A phenylalanine on a strand of the target, a DUF3168 domain-containing protein from Anaerotignum, meets both variable domains of the antibody fragment examined here. All structures and binding effects below are inferred by computation, not observed in experiments.

Target: MLQNDLYQLLAKTGLDVYFYQTEEPVSPPYVVYLRDGTASWGSDDRNFIRKDSYIVEFYSVKQDAENQGKIETLLDSAGINYTTVESYLQDEGLYMVAFYFDIVRKV

Starting design: VH: QITLKESGPTLVKPTQTLTLTCTVSGFSLTDYAVHWIRQPPGKALEWLGVIYPNGHKDYNAAFMSRLTITKDNSKNQVVLTMNNMDPVDTATYYCARMDGTTSILDYWGQGTLVTVSS VL: DIQMTQSPSSLSASVGDRVTITCKASQDIKEYVAWYQQKPGKAPKLLIYDADIRATGVPDRFSGSGYGTDFTFTISSLQPEDIATYFCQQNKGYPFTFGQGTKLEIK

Backbone model:
């Protein structure tokens, strides 16, 4: 569970962080985060625990292990298990590393 | 007690520039993004844009050519500037705080009505 | 842009009645809808988020449901202080978009 909100956690990397998209031009490297659905657990008629799925997208001009490592370190220290998918966005000229993970919260 | 309050002129002439100030309390602009939303009389609310803690802005494409959002963290103020006002821009203007995990607009100001007429 | 179509636009009901308001999204927004109450001259107040979670301090008579494109907001037993306009909002992504609102009145 997060003690602070997700934006504030990601901002500790020192990278610029945005929700959903960056319609206005931004300079790489930067991070965009999205919500990717919710699952719930509880007793029969009640959901006490919710698992919120997120995608964190890290954009860079070149492969950037240093800044990628900052994101990995933050997620690890928060006890968050994640998987990654790496791609090169030909039209944008950017590398993108997507981190997929869940955050558990009580509701 | 988290509060947001919009202030500025209530009457603007066509072609003039609107400047509205959102004064916040109970949270820091270095921690939360603030959004501007408006509601024309009798119509649905329209999202205008957002300013992030780092000062970056995103605007609704429909308004981006004449819209500027700025802030002063030390004064707890977010400023909306909209150029070339037209009578169709008559609306109640709101500022609102976004929760950085859920992306919900959890706290809103009471709004200020801006009338654009000759 | 994701269009939110809300119905009805106005509603008149008696104290104690069950009131139901619907929103339909023009595309799949999963559970990412919020419901607000707004009284004349007052700030909008968040009642429900993520389709079915009551915000802190919101009475049990307010509830929401739905997933995907079809969402429902319910007041289980209308009270005199519930006179207001109610509207939905999708917060899956930018631009945030809103239902046109439902003006609720007491008969």
């Amino acid at each position: 569970m997060l003690q602070n909100d997700l934006y504030q956690l990601l901002a500790k990397t020192g990278l610029d962080v945005y929700f959903y998209q960056t319609e206005e031009p931004v300079s790489p490297p930067y991070v965009v985060y999205l919500r990717d659905g919710t699952a719930s657990w509880g007793s029969d008629d009640r959901n006490f625990i919710r698992k919120d799925s997120y995608i964190v997208e890290f954009y860079s001009v070149k492969q950037d292990a240093e800044n990628q490592g900052k994101i990995e370190t933050l997620l690890d220290s928060a006890g968050i298990n994640y998987t990654t998918v790496e791609s090169y966005l030909q039209d944008e000229g950017l590398y993108m590393v997507a981190f997929y993970f869940d955050i558990v919260r009580k509701v | 007690q988290i509060t947001l309050k919009e202030s500025g002129p209530t009457l603007v002439k066509p072609t003039q520039t609107l400047t509205l100030t959102c004064t916040v309390s109970g949270f820091s602009l270095t921690d939360y993004a603030v959004h501007w939303i408006r509601q024309p009389p009798g119509k649905a609310l329209e999202w205008l844009g957002v300013i992030y803690p780092n000062g970056h802005k995103d605007y609704n494409a429909a308004f981006m050519s004449r819209l500027t959002i700025t802030k002063d963290n030390s004064k707890n103020q977010v400023v909306l500037t909209m150029n070339n006002m037209d009578p169709v821009d008559t609306a109640t203007y709101y500022c609102a705080r976004m929760d950085g995990t859920t992306s919900i607009l959890d706290y809103w100001g009471q709004g200020t009505l801006v009338t654009v007429s000759s | 842009d994701i269009q939110m179509t809300q119905s009805p636009s106005s509603l008149s009901a008696s104290v104690g009645d069950r009131v139901t308001i619907t929103c339909k999204a023009s595309q799949d927004i999963k559970e990412y809808v919020a419901w607000y109450q707004q009284k004349p001259g007052k700030a909008p107040k968040l009642l429900i988020y993520d389709a079915d979670i009551r915000a802190t301090g919101v009475p049990d008579r307010f509830s929401g449901s739905g997933y995907g494109t079809d969402f429902t907001f319910t007041i289980s037993s209308l009270q005199p202080e519930d006179i207001a306009t109610y509207f939905c909002q999708q917060n899956k992504g930018y631009p945030f978009t809103f239902g046109q609102g439902t003006k609720l009145e007491i008969k």

Numbering runs sequentially along each chain, not by an antibody scheme. Antibody residues carry the label VH or VL, and unlabelled residues, such as that phenylalanine, Phe19, are the target's. Each design is made from and compared with the reference, the best design so far, initially the starting one.

## Design 1

VH His56, in CDR-H2, rests against the target's Tyr18, Glu24 and Val26. What does VH His56Asn do?

Prediction: The design is superior by the score and becomes the reference. Asparagine stays against Tyr18 and hydrogen bonds to it and to Asp16, which probably outweighs the lost packing.

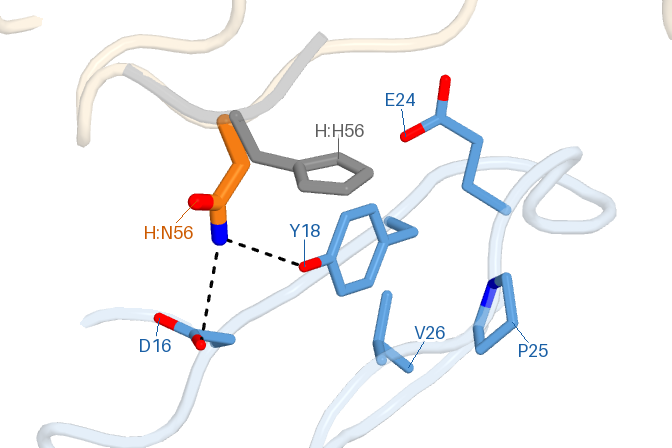
VH His56Asn, with the old side chain gray, the new one orange, and target residues including Asp16, Tyr18 and Glu24 blue. Only one of the repeated predictions is pictured each time, with dashes for its possible hydrogen bonds; only those that persist from model to model count as bonds in the text.

## Design 2

In CDR-H3, VH Thr101 touches Leu6 and hydrogen bonds to its backbone, while its own backbone bonds to Tyr54. How does VH Thr101Val fare?

Prediction: Modelled binding is greatly reduced, and no reliable pose emerges. Valine has a methyl in place of threonine's hydroxyl, so the side-chain hydrogen bond seems to matter.

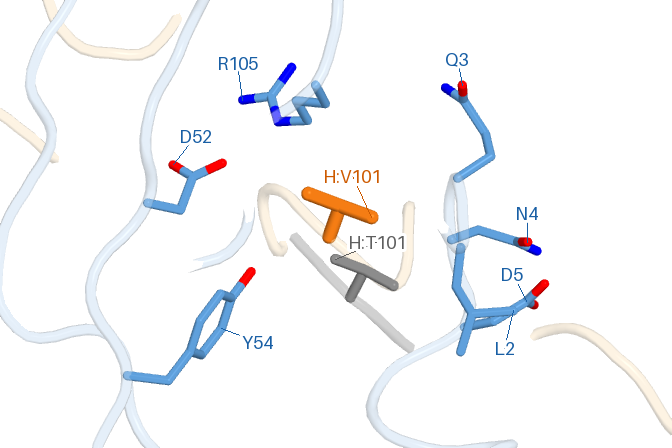
VH Thr101Val near the target's Asn4, Asp5 and Tyr54.

## Design 3

VH Asp58 (CDR-H2) touches Thr22. VL Tyr32 (CDR-L1) lies against Arg35 and Gly37, bonding to the Gly37 backbone. VL Asp50 (CDR-L2) forms salt bridges with Arg35 and Arg105, close to Asp52. What follows from VH Asp58Gly + VL Tyr32Phe + VL Asp50Arg?

Prediction: The combination is far inferior by the score. Glycine only grazes Glu23, and phenylalanine loses the Gly37 bond. Arginine pairs with Asp52 and bonds to Thr38, but gives up both earlier salt bridges and sits near the positive Arg105. Any of the three could be responsible.

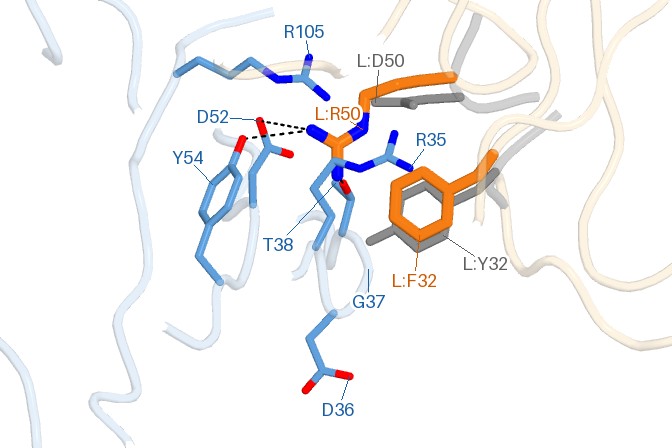
VL Asp50Arg + VL Tyr32Phe with the target's Arg35, Gly37, Asp52 and Arg105.

## Design 4

What if VH Thr101Asn puts an amide where threonine bonds to the Leu6 backbone?

Prediction: By the model, this design is less likely to bind. The Leu6 and Tyr54 bonds survive, but packing shifts from Leu6 to Asp5, and VH Gly100 loses its backbone bond with Tyr7. The amide appears to supply the polarity while disturbing the loop.

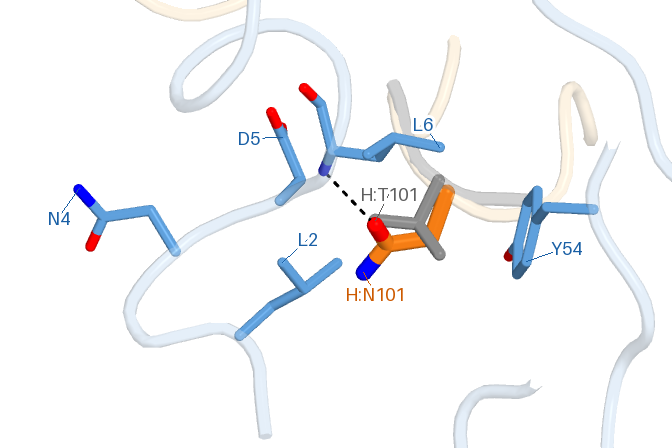
VH Thr101Asn beside the target's Asp5, Leu6 and Tyr54.

## Design 5

The backbone of VH Gly100, in CDR-H3, hydrogen bonds to Asp5, Tyr33 and the Tyr7 backbone. What is the effect of VH Gly100Asn?

Prediction: Computed binding is reduced. Asparagine leans on Tyr7, but of those bonds only the one to Tyr33 remains. Despite new contacts elsewhere, a side chain here probably hinders the backbone's close approach.

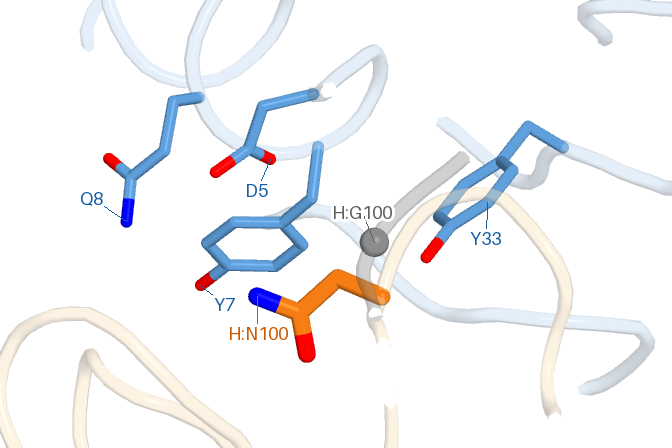
VH Gly100Asn among the target's Asp5, Tyr7, Gln8 and Tyr33.

## Design 6

VH Tyr52, in CDR-H2, lies against Tyr7 and Tyr18 and hydrogen bonds to the Phe19 backbone. How does VH Tyr52Met compare?

Prediction: It is much less likely to bind, by the model, which cannot place it with confidence. Flexible methionine presumably replaces neither the ring's flat surface nor its hydroxyl.

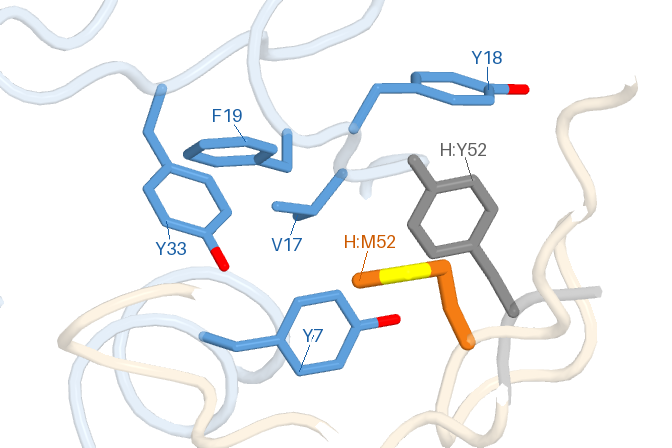
VH Tyr52Met with the target's Tyr7, Tyr18 and Phe19.

## Design 7

VL Lys92, in CDR-L3, only brushes Phe19 and Tyr20. Does VL Lys92Ala make a difference?

Prediction: The design is inferior by the score. Alanine brushes the same residues, so the contacts do not explain the result.

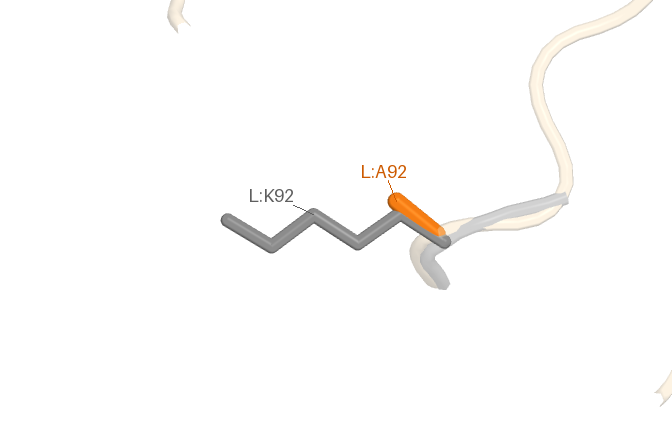
VL Lys92Ala, with no target residue close enough to be drawn.

## Design 8

VH Gly100 meets Asp5, Tyr7 and Tyr33 through its backbone. What happens with VH Gly100Tyr?

Prediction: Modelled binding is sharply reduced. The ring contacts Tyr7, but glycine's hydrogen bonds all disappear and VH Thr101 loses hold of Leu6. Taken with the asparagine variant, this suggests that larger side chains displace the loop more.

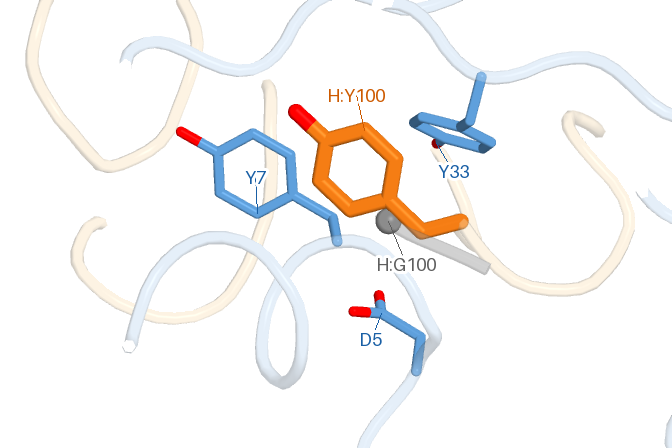
VH Gly100Tyr near the target's Asp5, Tyr7 and Tyr33.

## Design 9

VH Thr101 is a small residue bonded to Leu6 and Tyr54. What does VH Thr101Trp bring?

Prediction: By the score, the result is far inferior. Tryptophan spreads across Met1, Asn4, Asp5, Leu6, Tyr54 and Ile103 and bonds to the Asn4 backbone. However, the Leu6 bond goes, as does that between VH Gly100 and Tyr7. Broader contact apparently cannot make up for them.

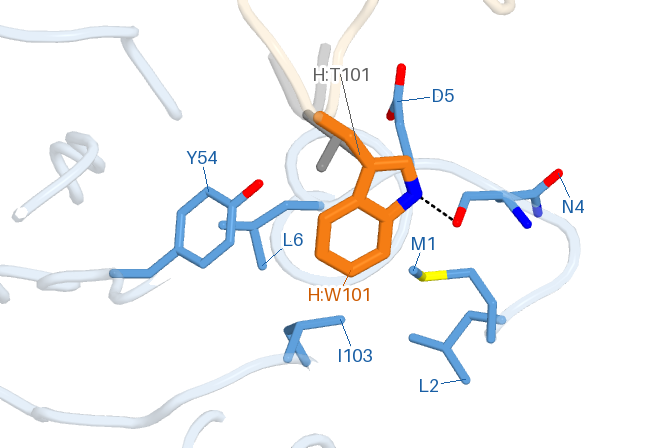
VH Thr101Trp among the target's Met1, Asn4, Leu6, Tyr54 and Ile103.

## Design 10

VL Tyr32 covers Arg35 and Gly37 and bonds to the latter's backbone. How does the interface respond to VL Tyr32Arg?

Prediction: Binding is far less likely, by the model, and the pose is uncertain. Removing the ring and bringing a positive charge toward Arg35 are both plausible causes.

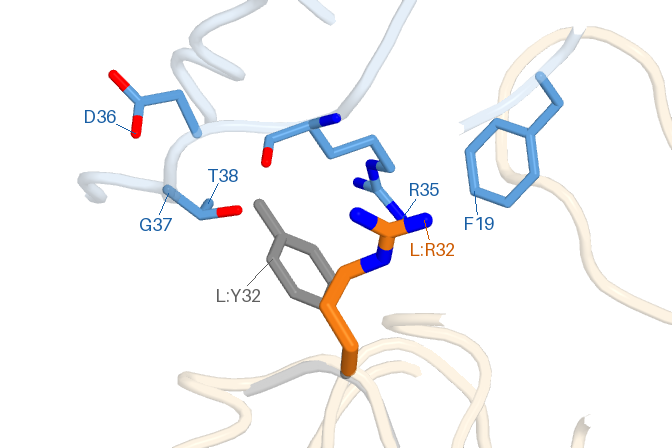
VL Tyr32Arg laid onto the reference pose, with the target's Arg35, Gly37 and Thr38.

## Design 11

VH Asn56 bonds to Asp16 and Tyr18, VH Ser103 (CDR-H3) touches Phe19, and VL Tyr32 bonds to Gly37. What comes of VH Asn56Leu + VH Ser103His + VL Tyr32Phe?

Prediction: Computed binding is greatly reduced. Histidine adds contact with Tyr33 and Arg35, while leucine and phenylalanine pack without their predecessors' hydrogen bonds. The bond from VH Gly100 to Tyr7 also goes. Lost polar contacts or crowding may explain this, but no mutation can be singled out.

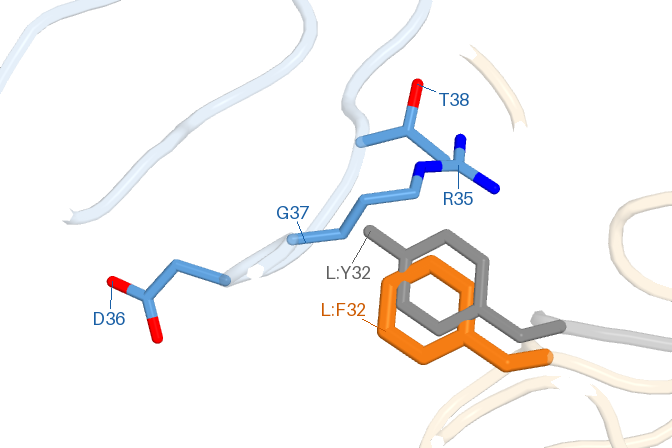
VL Tyr32Phe beside the target's Arg35, Asp36, Gly37 and Thr38.

## Design 12

VH Tyr52 contacts Tyr7, Tyr18 and the Phe19 backbone. How does another aromatic residue, in VH Tyr52Trp, perform?

Prediction: It is far inferior by the score. Tryptophan rests against all three residues but lacks the Phe19 hydrogen bond, and VH Thr101 no longer packs against Leu6. As with methionine, the missing hydroxyl is a likely cause.

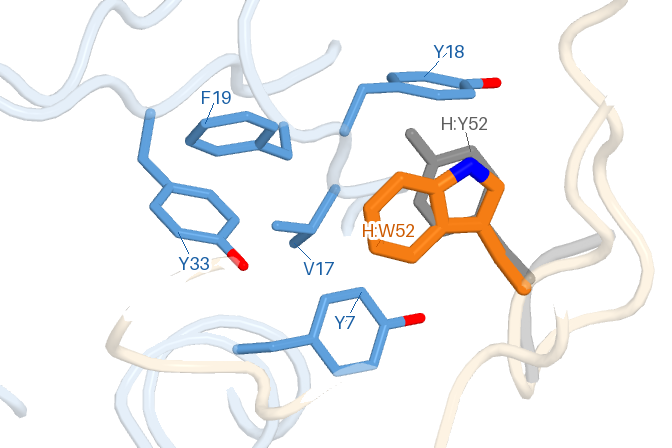
VH Tyr52Trp with the target's Tyr7, Tyr18 and Phe19.

## Design 13

VH Asn54 (CDR-H2) hydrogen bonds to Asp16, VL Lys30 (CDR-L1) forms a salt bridge with Asp36, and VL Tyr94 (CDR-L3) lies on Phe19 and Tyr20. What results from VH Asn54Lys + VL Lys30Arg + VL Tyr94Trp?

Prediction: Modelled binding is improved, and all three mutations enter the reference. Lysine forms a salt bridge with Asp16 and bonds to the Gly14 backbone. Arginine keeps the Asp36 bridge and adds a bond to its backbone. Tryptophan extends to Glu23 and bonds to the Phe19 backbone. Meanwhile, VH Asn56 trades its hydrogen bonds for one to the Val17 backbone. Longer reach may help, though this design cannot apportion the credit.

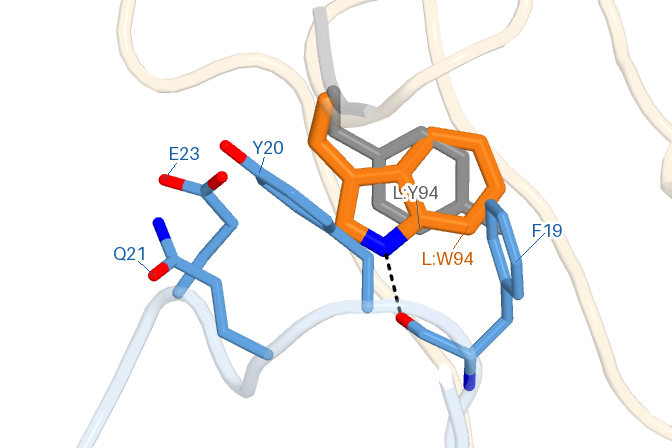
VL Tyr94Trp near the target's Phe19, Tyr20, Gln21 and Glu23.

## Design 14

VH Lys54 now engages Gly14, Leu15 and Asp16. What happens when VH Lys54Asn alone restores the earlier residue?

Prediction: The model makes this design much less likely to bind. Asparagine hydrogen bonds to Asp16 but loses the salt bridge and the contacts with Gly14 and Leu15. Lysine thus matters in this background, probably through its length and charge, and it stays.

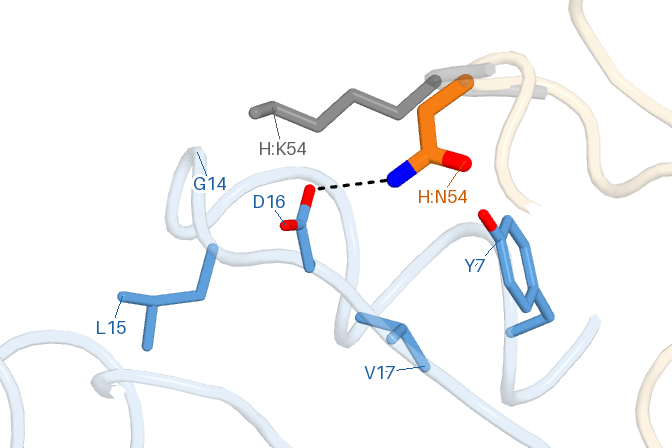
VH Lys54Asn beside the target's Gly14, Leu15 and Asp16.

## Design 15

In the current reference, VH Asp58 bonds to the Glu23 backbone, while VL Lys92 and VL Gly93 in CDR-L3 skim Phe19 and Tyr20. Where does VH Asp58Tyr + VL Lys92Leu + VL Gly93Val rank?

Prediction: It is far inferior by the score, with no dependable pose from which to read contacts. Added bulk or an altered CDR-L3 shape could be at fault, but the effects cannot be separated.

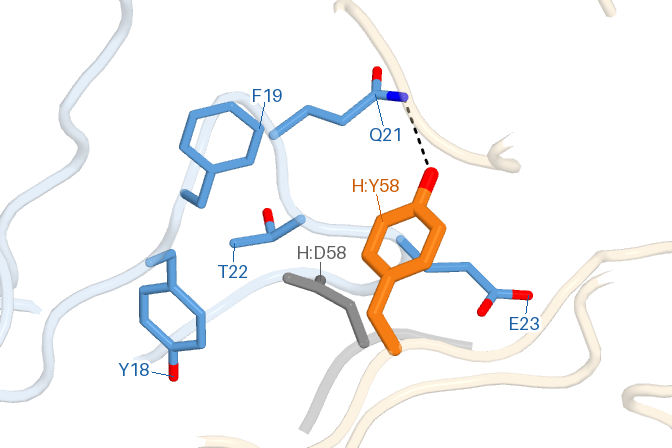
VH Asp58Tyr with the target's Gln21, Thr22 and Glu23.

## Design 16

VH Asp58 meets the backbone of the acidic Glu23. What does the neutral amide of VH Asp58Asn change?

Prediction: Computed binding is improved, making this design the reference. Asparagine hydrogen bonds to Glu23 and the Gln21 backbone, although VH Tyr52 loses its packing against Phe19. Exchanging a negative charge for a hydrogen bond donor probably suits this acidic loop.

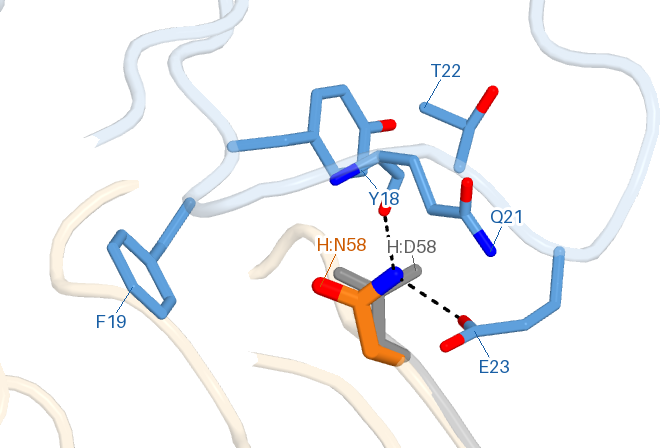
VH Asp58Asn with the target's Gln21, Thr22 and Glu23.

## What the target wants

Design 16 is the best overall, far superior to the start by the score, and its interface is predicted with confidence. It carries VH Asn54Lys + VH His56Asn + VH Asp58Asn + VL Lys30Arg + VL Tyr94Trp.

Final design: VH: QITLKESGPTLVKPTQTLTLTCTVSGFSLTDYAVHWIRQPPGKALEWLGVIYPKGNKNYNAAFMSRLTITKDNSKNQVVLTMNNMDPVDTATYYCARMDGTTSILDYWGQGTLVTVSS VL: DIQMTQSPSSLSASVGDRVTITCKASQDIREYVAWYQQKPGKAPKLLIYDADIRATGVPDRFSGSGYGTDFTFTISSLQPEDIATYFCQQNKGWPFTFGQGTKLEIK

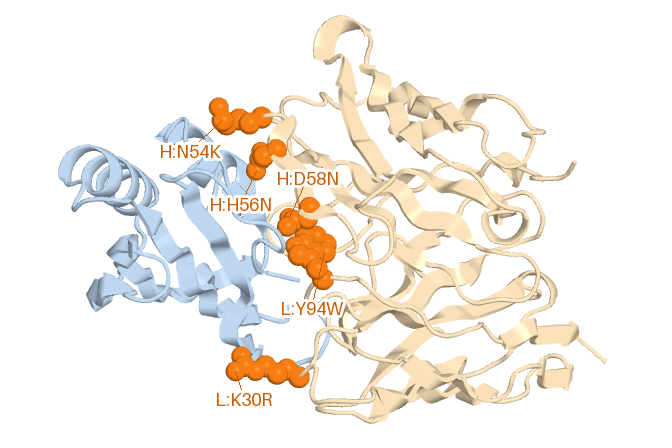
The whole final complex, with the target pale blue, the binder pale orange and side chains that differ from the start as orange spheres.

The predictions favor a compact CDR-H3 that hydrogen bonds to the target's backbone at Leu6 and Tyr7, with no side chain at VH Gly100 and a small hydroxyl-bearing one at VH Thr101. In CDR-H2, they favor the ring and hydroxyl of VH Tyr52, the long, positive VH Lys54 near Gly14 and Asp16, and neutral amides at VH Asn56 and VH Asn58.

On VL, the preferred design sets Trp94 of CDR-L3 against the target's Phe19, VL Tyr32 against Arg35 and Gly37, VL Arg30 by Asp36, and VL Asp50 between Arg35 and Arg105. Of these, only VL Tyr32 is varied alone, so the other choices are less certain. VL Lys92 is preferred to alanine for reasons that remain unclear.

The predictions argue against adding bulk at VH Gly100 or VH Thr101, replacing VL Tyr32 with arginine, and giving up hydrogen bonds to the target's backbone in exchange for more packing.